Interviewer: The target is a BLUF domain-containing protein from Vibrio.

Target sequence: MKLIELVYVSKARNRLEQDELEGILSKARKNNTGHDITGLLLYDGYGTFIQVLEGPESSVERLFEKIKTDSRHSGVNRIGFHQINSRSFPDWKMGFRVLDQDLESSIPGYSDFMKHRGEVQYLVEHKSFAMQMVHYFVKKD

Starting minibinder: MSKKERKSSIFYMRVLKEAIKLAKQQIKEAEEEEDEEETEEEKEERKEYIKELKERLKELEKELAKQ

The predicted pose of the binder on its target:
Amino acid sequence: MKLIELVYVSKARNRLEQDELEGILSKARKNNTGHDITGLLLYDGYGTFIQVLEGPESSVERLFEKIKTDSRHSGVNRIGFHQINSRSFPDWKMGFRVLDQDLESSIPGYSDFMKHRGEVQYLVEHKSFAMQMVHYFVKKD
Amino acid sequence: MSKKERKSSIFYMRVLKEAIKLAKQQIKEAEEEEDEEETEEEKEERKEYIKELKERLKELEKELAKQ
């Protein structure tokens, strides 16, 4: 069974209020537990998402098709799709971060990333596509 | 267009631009990964991988041009 990462960017058709966002995250975490999917969801605060999905190829592809047909999205664009040897977010059914807020108030997956900060340079040289995208946006000033 | 919509559009374009940059890097790395000991099967897999990356790059550039 191939392990893959899929990265997509999308725009919400309508702005999401906090309770709608919490509902989406709760559903994602429940679904991902049942299908061996892990990942990270980044939100710009204004309607654009970047999501990383990691898992068995069939599970990730099936989930992505559901996302593409979701009426709340107006522009879903796959920007990365790769076979991988190991997960970047193995402990996260779906980590979450809002990119216009204080880094330290945000995502469970971010905490694990910070533990390895002293090794960041080595990881950057060997990171997957998904991790390079996440690193770029997490480190912007 | 509201202020929020402008910020979200700028962010979306930045995502596309960074993805294009990374795809170009991956293509370059895969093209430079030639190995004298590659089997014919491995060589074909690398060529198919490069083809898929180039197709993705074209799609990303098309999407960026719409913005």

All structures and outcomes here are computed rather than measured, with shifts in binding reflecting how a structure prediction rates each variant's interface.

What happens with L to S at position 16 and L to Y at position 60 of the binder?

Designer: Predicted binding is greatly reduced. Binder L16, in helix 1, grazes target V9, while binder L60, in helix 2, rests on target I79. The variant cannot be placed reliably, so its contacts offer no explanation.

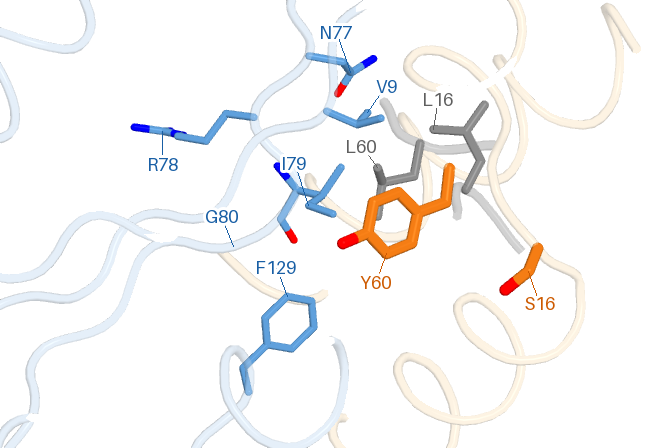
L to S at position 16 and L to Y at position 60, overlaid on the earlier pose near target V9 and I79, with old side chains gray, new ones orange and target residues blue. Throughout, dashed lines are the polar contacts of just the one model drawn; the text counts only contacts that most of the models share.

Interviewer: And Y to W at position 12 with E to M at position 18?

Designer: The modelled interaction gets weaker. Binder Y12 lies against target V9, K11 and T48, and binder E18 against target M133, Y136 and F137. Tryptophan may be too bulky, but the new pose is uncertain and neither change is isolated.

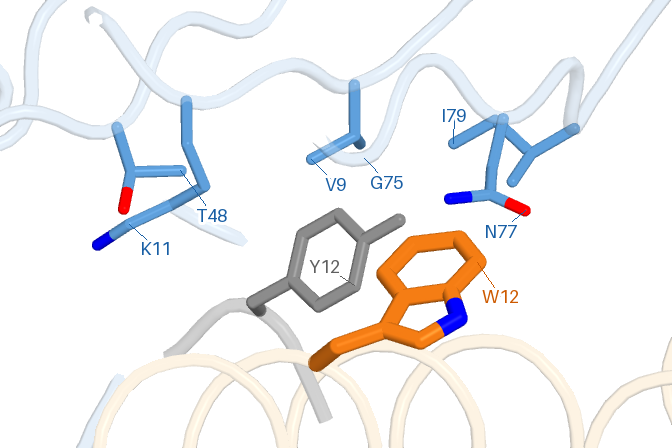
Y to W at position 12, near target V9, K11 and T48.

Interviewer: What about K to M at position 4 and V to I at position 15?

Designer: That pair is inferior by the score. Binder K4 touches target Y46, and binder V15 nestles among target V9, I50 and F137. Isoleucine might crowd this hydrophobic patch, though no dependable pose shows it.

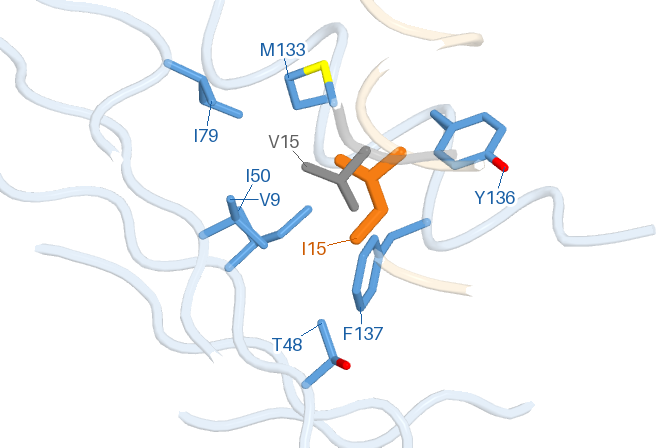
V to I at position 15, near target V9, I50 and F137.

Interviewer: R to V at position 56, with E to N at position 63?

Designer: Predicted binding is essentially unchanged, so the starting design remains the current lead. In helix 2, valine trades arginine's hydrogen bond to target H82 for contact with target R78, while asparagine hydrogen-bonds to target N77. Losses and gains may cancel.

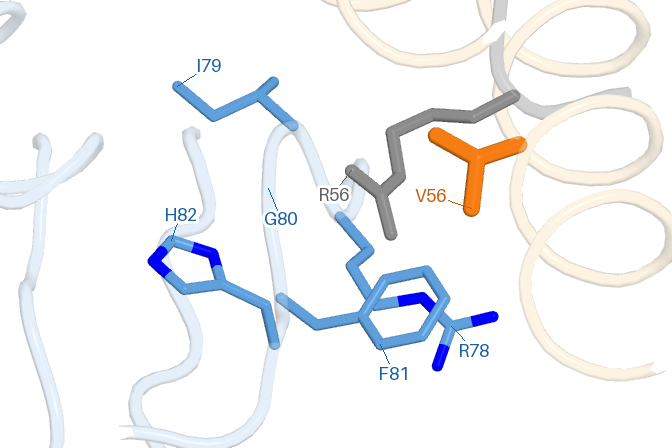
R to V at position 56, near target R78 and H82.

Interviewer: How do R to A at position 14, V to I at position 15 and L to F at position 22 fare?

Designer: The modelled interface deteriorates. Binder R14 meets target F137, and binder L22 meets target F129, Q132 and M133. Isoleucine at 15 is again a suspect, but this round yields no trustworthy pose.

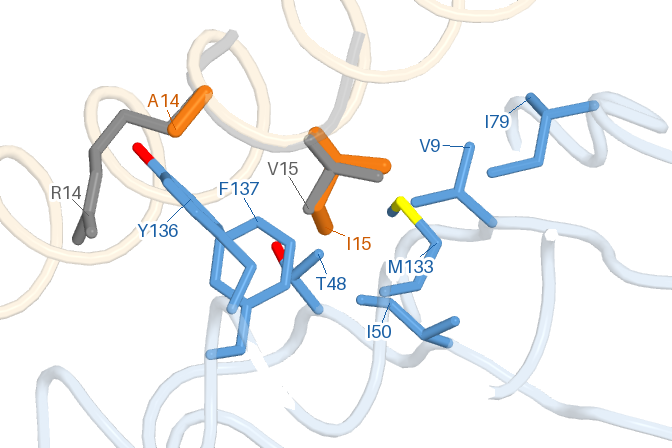
R to A at position 14 and V to I at position 15, near target I50 and F137.

Interviewer: And K to Q at position 7, Q to N at position 26 and R to H at position 56?

Designer: Predicted binding holds about level, and the changes are dropped. Position 7 lets go of target Y46 and position 26 loosens against target H82, perhaps offset by histidine's hydrogen bond to the backbone of target I79.

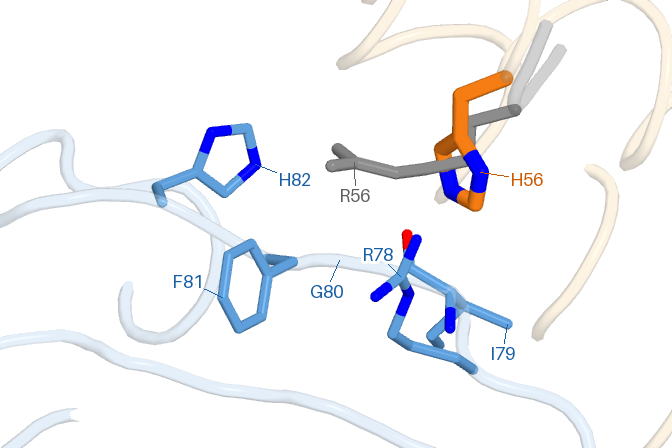
R to H at position 56, near target I79 and H82.

Interviewer: F to M at position 11, plus Q to K at position 25?

Designer: This is predicted to weaken binding. Binder F11 spans target D44, T48, I50, L99 and F137, whereas binder Q25 only brushes target Q132. Losing the ring seems the likelier cause, although the variant's placement is unresolved.

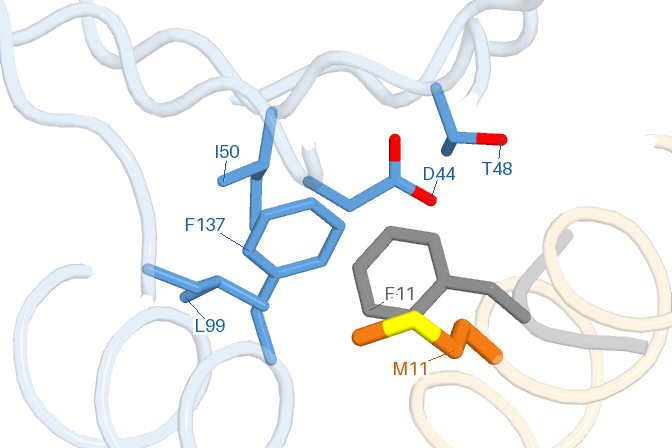
F to M at position 11, near target I50, L99 and F137.

Interviewer: What does L to D at position 60 do alone?

Designer: It leaves predicted binding much the same and is not kept. Aspartate only skims target I79, while binder Q67 gains a hydrogen bond to target K11. Leucine's hydrophobic contact appears dispensable here.

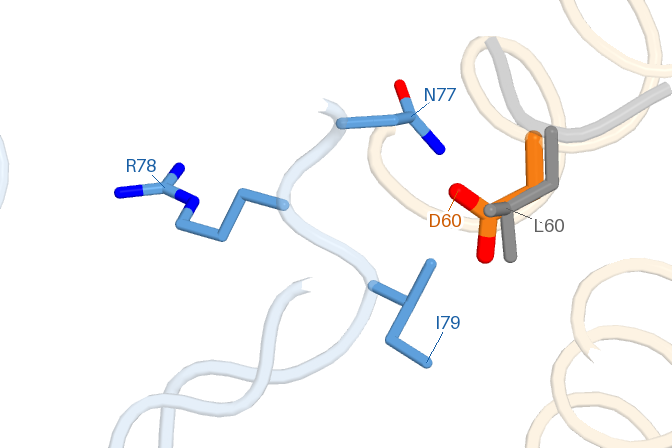
L to D at position 60, near target N77, R78 and I79.

Interviewer: And Q to M at position 26 with R to Q at position 56?

Designer: The modelled interface improves greatly, making this the current lead. Position 26 moves from target H82 to target F129, a suitable partner for nonpolar methionine. Binder Q56 keeps the hydrogen bond to target H82 and adds bonds to the backbone of target I79 and F81. An amide both donates and accepts, which may suit this strand, but the changes share the credit.

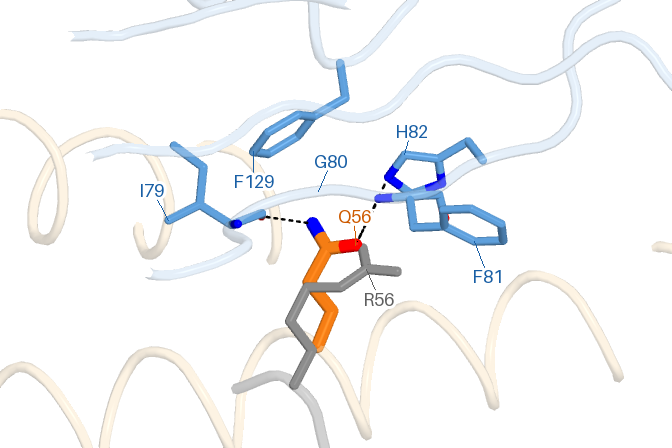
R to Q at position 56, near target I79, F81 and H82.

Interviewer: What about E to P at position 18?

Designer: The modelled interaction gets much weaker. Glutamate lies along target M133, Y136 and F137, while the proline variant has no reliable placement. Lacking a backbone amide hydrogen, proline probably disrupts helix 1.

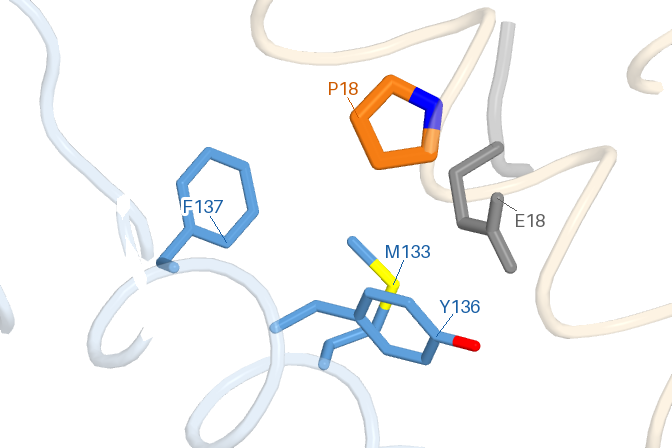
E to P at position 18, near target M133, Y136 and F137.

Interviewer: R to Y at position 14, with E to N at position 63?

Designer: That is far inferior by the score. In the current lead, R14 grazes target Y136 and F137, and binder E63 hydrogen-bonds to target N77. The new pose is uncertain. Asparagine is tolerated in an earlier combination, so suspicion leans toward tyrosine.

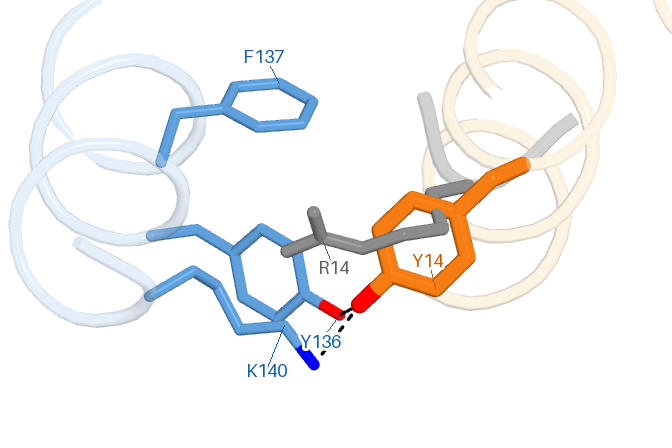
R to Y at position 14, near target Y136 and F137.

Interviewer: And L to V at position 53 with L to Y at position 60?

Designer: Predicted binding is sharply reduced. These leucines touch target H82 and I79 respectively, and their replacements give no credible pose. Tyrosine at 60 now features in two large losses, suggesting excess bulk, though neither round isolates it.

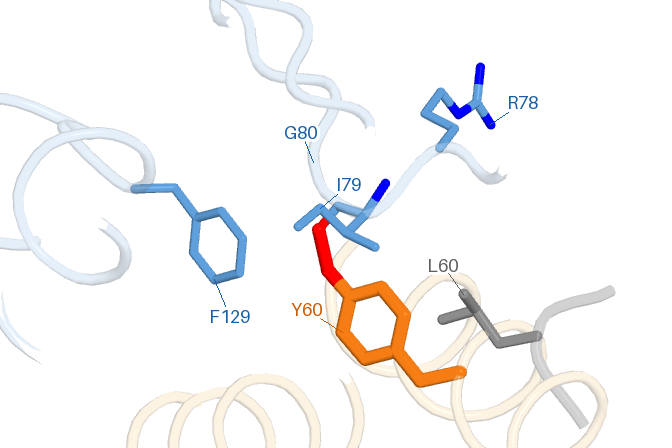
L to Y at position 60, near target I79.

Interviewer: How does E to Y at position 18 fare?

Designer: It is predicted to strengthen binding and joins the current lead. Its neighbours remain target M133, Y136 and F137. An aromatic ring plausibly suits that largely nonpolar helix face better than a carboxylate does.

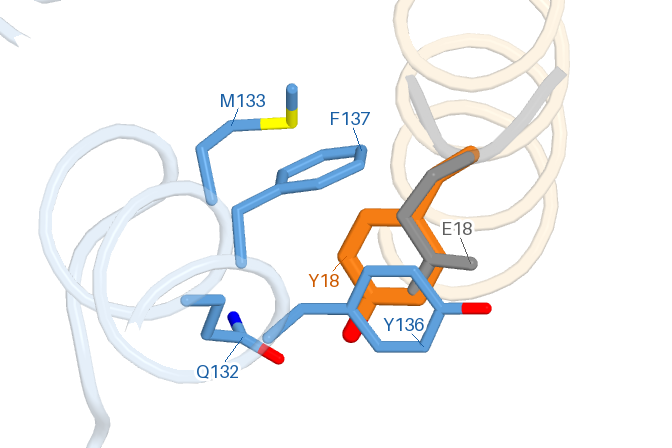
E to Y at position 18, near target M133, Y136 and F137.

Interviewer: What about S to F at position 8, V to L at position 15 and Y to A at position 18?

Designer: The modelled interface deteriorates severely. Phenylalanine forfeits serine's hydrogen bonds to target D44 and T48, leucine loses target I50, and alanine reaches only target Y136. The binder shifts, and its K4 and K7 leave target Y46.

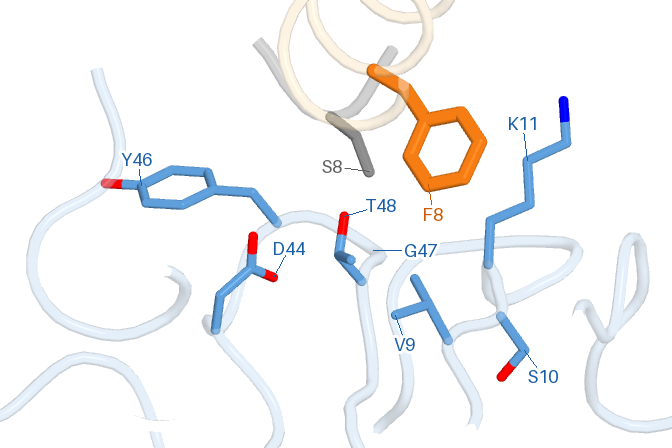
S to F at position 8, near target K11, D44 and T48.

Interviewer: And E to L at position 63?

Designer: Predicted binding is about unchanged, so glutamate stays. Leucine still touches target N77 without hydrogen-bonding to it, suggesting that bond contributes little.

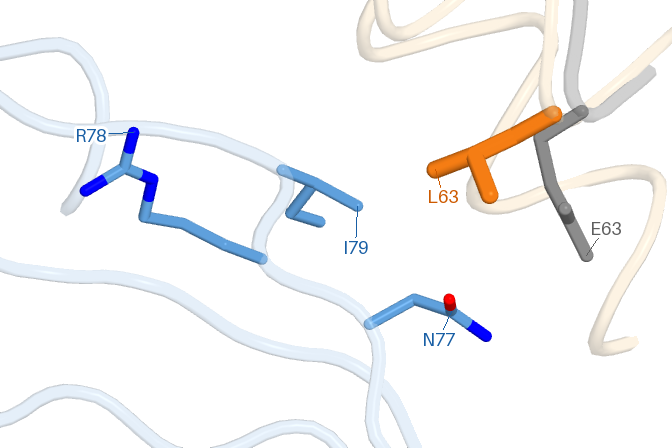
E to L at position 63, near target N77.

Interviewer: F to I at position 11?

Designer: The modelled interaction gets weaker. Isoleucine keeps contact with target D44 and T48 but misses target I50, L99 and F137, and binder S8 loses its hydrogen bond to target D44. The ring's reach appears to matter.

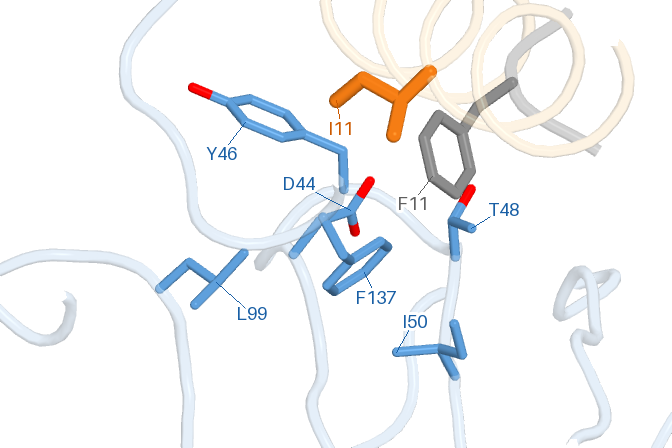
F to I at position 11, near target I50, L99 and F137.

Interviewer: How about K to E at position 4, L to D at position 53 and L to I at position 60?

Designer: The trio is superior by the score and becomes the current lead. Glutamate removes a positive charge near target R15, aspartate hydrogen-bonds to target H82, and isoleucine stays against target I79. Binder Y49 gains a hydrogen bond to target Q83, while binder Q56 trades its bonds to target F81 and H82 for bonding to target R78. Less repulsion may help, but no change is isolated.

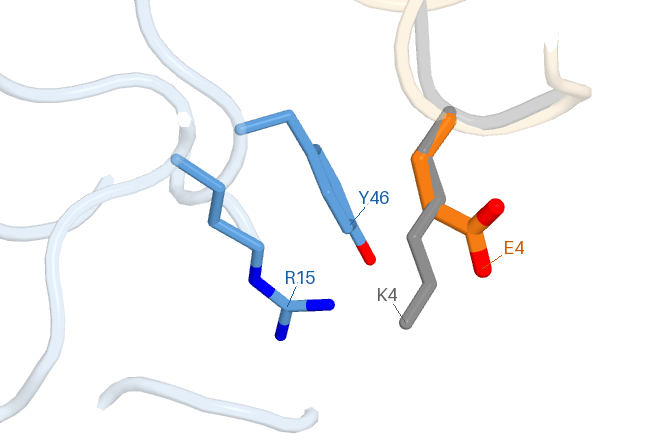
K to E at position 4, near target R15 and Y46.

Interviewer: And Y to Q at position 12, V to M at position 15 and I to D at position 60?

Designer: Predicted binding is greatly reduced. Glutamine loses tyrosine's contact with target K11 and hydrogen bond to target N77, while aspartate still meets target I79. Methionine extends to target M133 and Y136, yet binder S8 loses part of its hold on target Y46 and T48. A larger residue at 15 might unseat the helix.

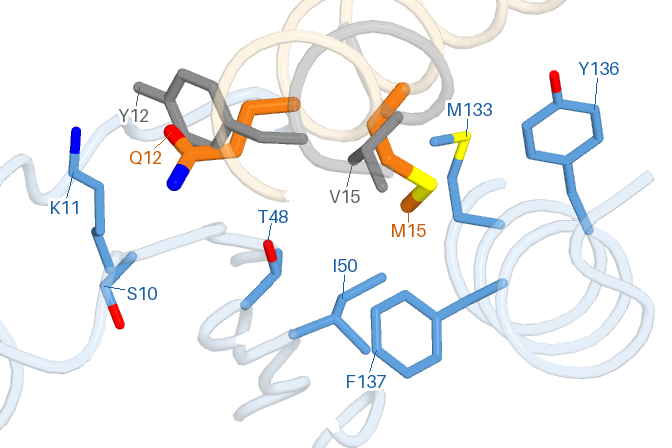
Y to Q at position 12 and V to M at position 15, near target K11, I50 and M133.

Interviewer: Which design is best overall?

Designer: The current lead, far superior to the start by the score, with a confidently predicted interface. It carries K to E at position 4, E to Y at position 18, Q to M at position 26, L to D at position 53, R to Q at position 56 and L to I at position 60.

Its sequence: MSKEERKSSIFYMRVLKYAIKLAKQMIKEAEEEEDEEETEEEKEERKEYIKEDKEQLKEIEKELAKQ

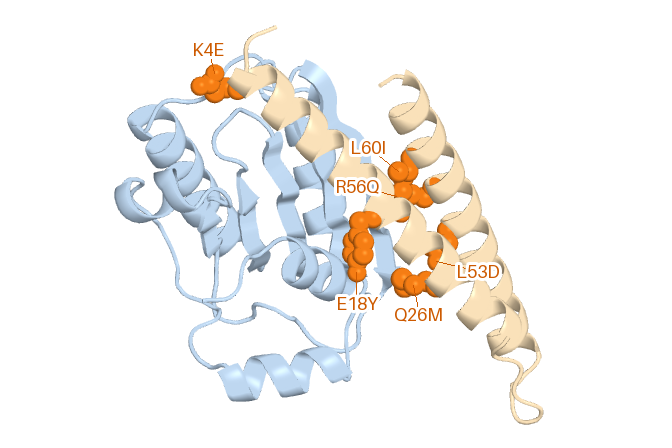
The final complex, with the target pale blue, the binder pale orange and side chains that differ from the start as orange spheres.

Interviewer: What does this target want from a binder?

Designer: The predictions favor a hydrophobic face on helix 1: phenylalanine at 11 reaching target I50, L99 and F137, compact valine at 15, and tyrosine at 18 against target M133, Y136 and F137. The favored design also has small, hydrogen-bonding serine at 8, tyrosine at 12, and nonpolar residues at 22 and 26 by target F129.

On evidence from combined changes, they favor polar partners for the target's strand, with glutamine at 56 and aspartate at 53, and no positive charge at 4 near target R15. Positions 60 and 63 allow some variation.

They disfavor proline at 18 and losing the ring at 11. Larger residues at 8 or 15, replacements at 12, and tyrosine at 14 or 60 also look risky, though these appear only alongside other changes.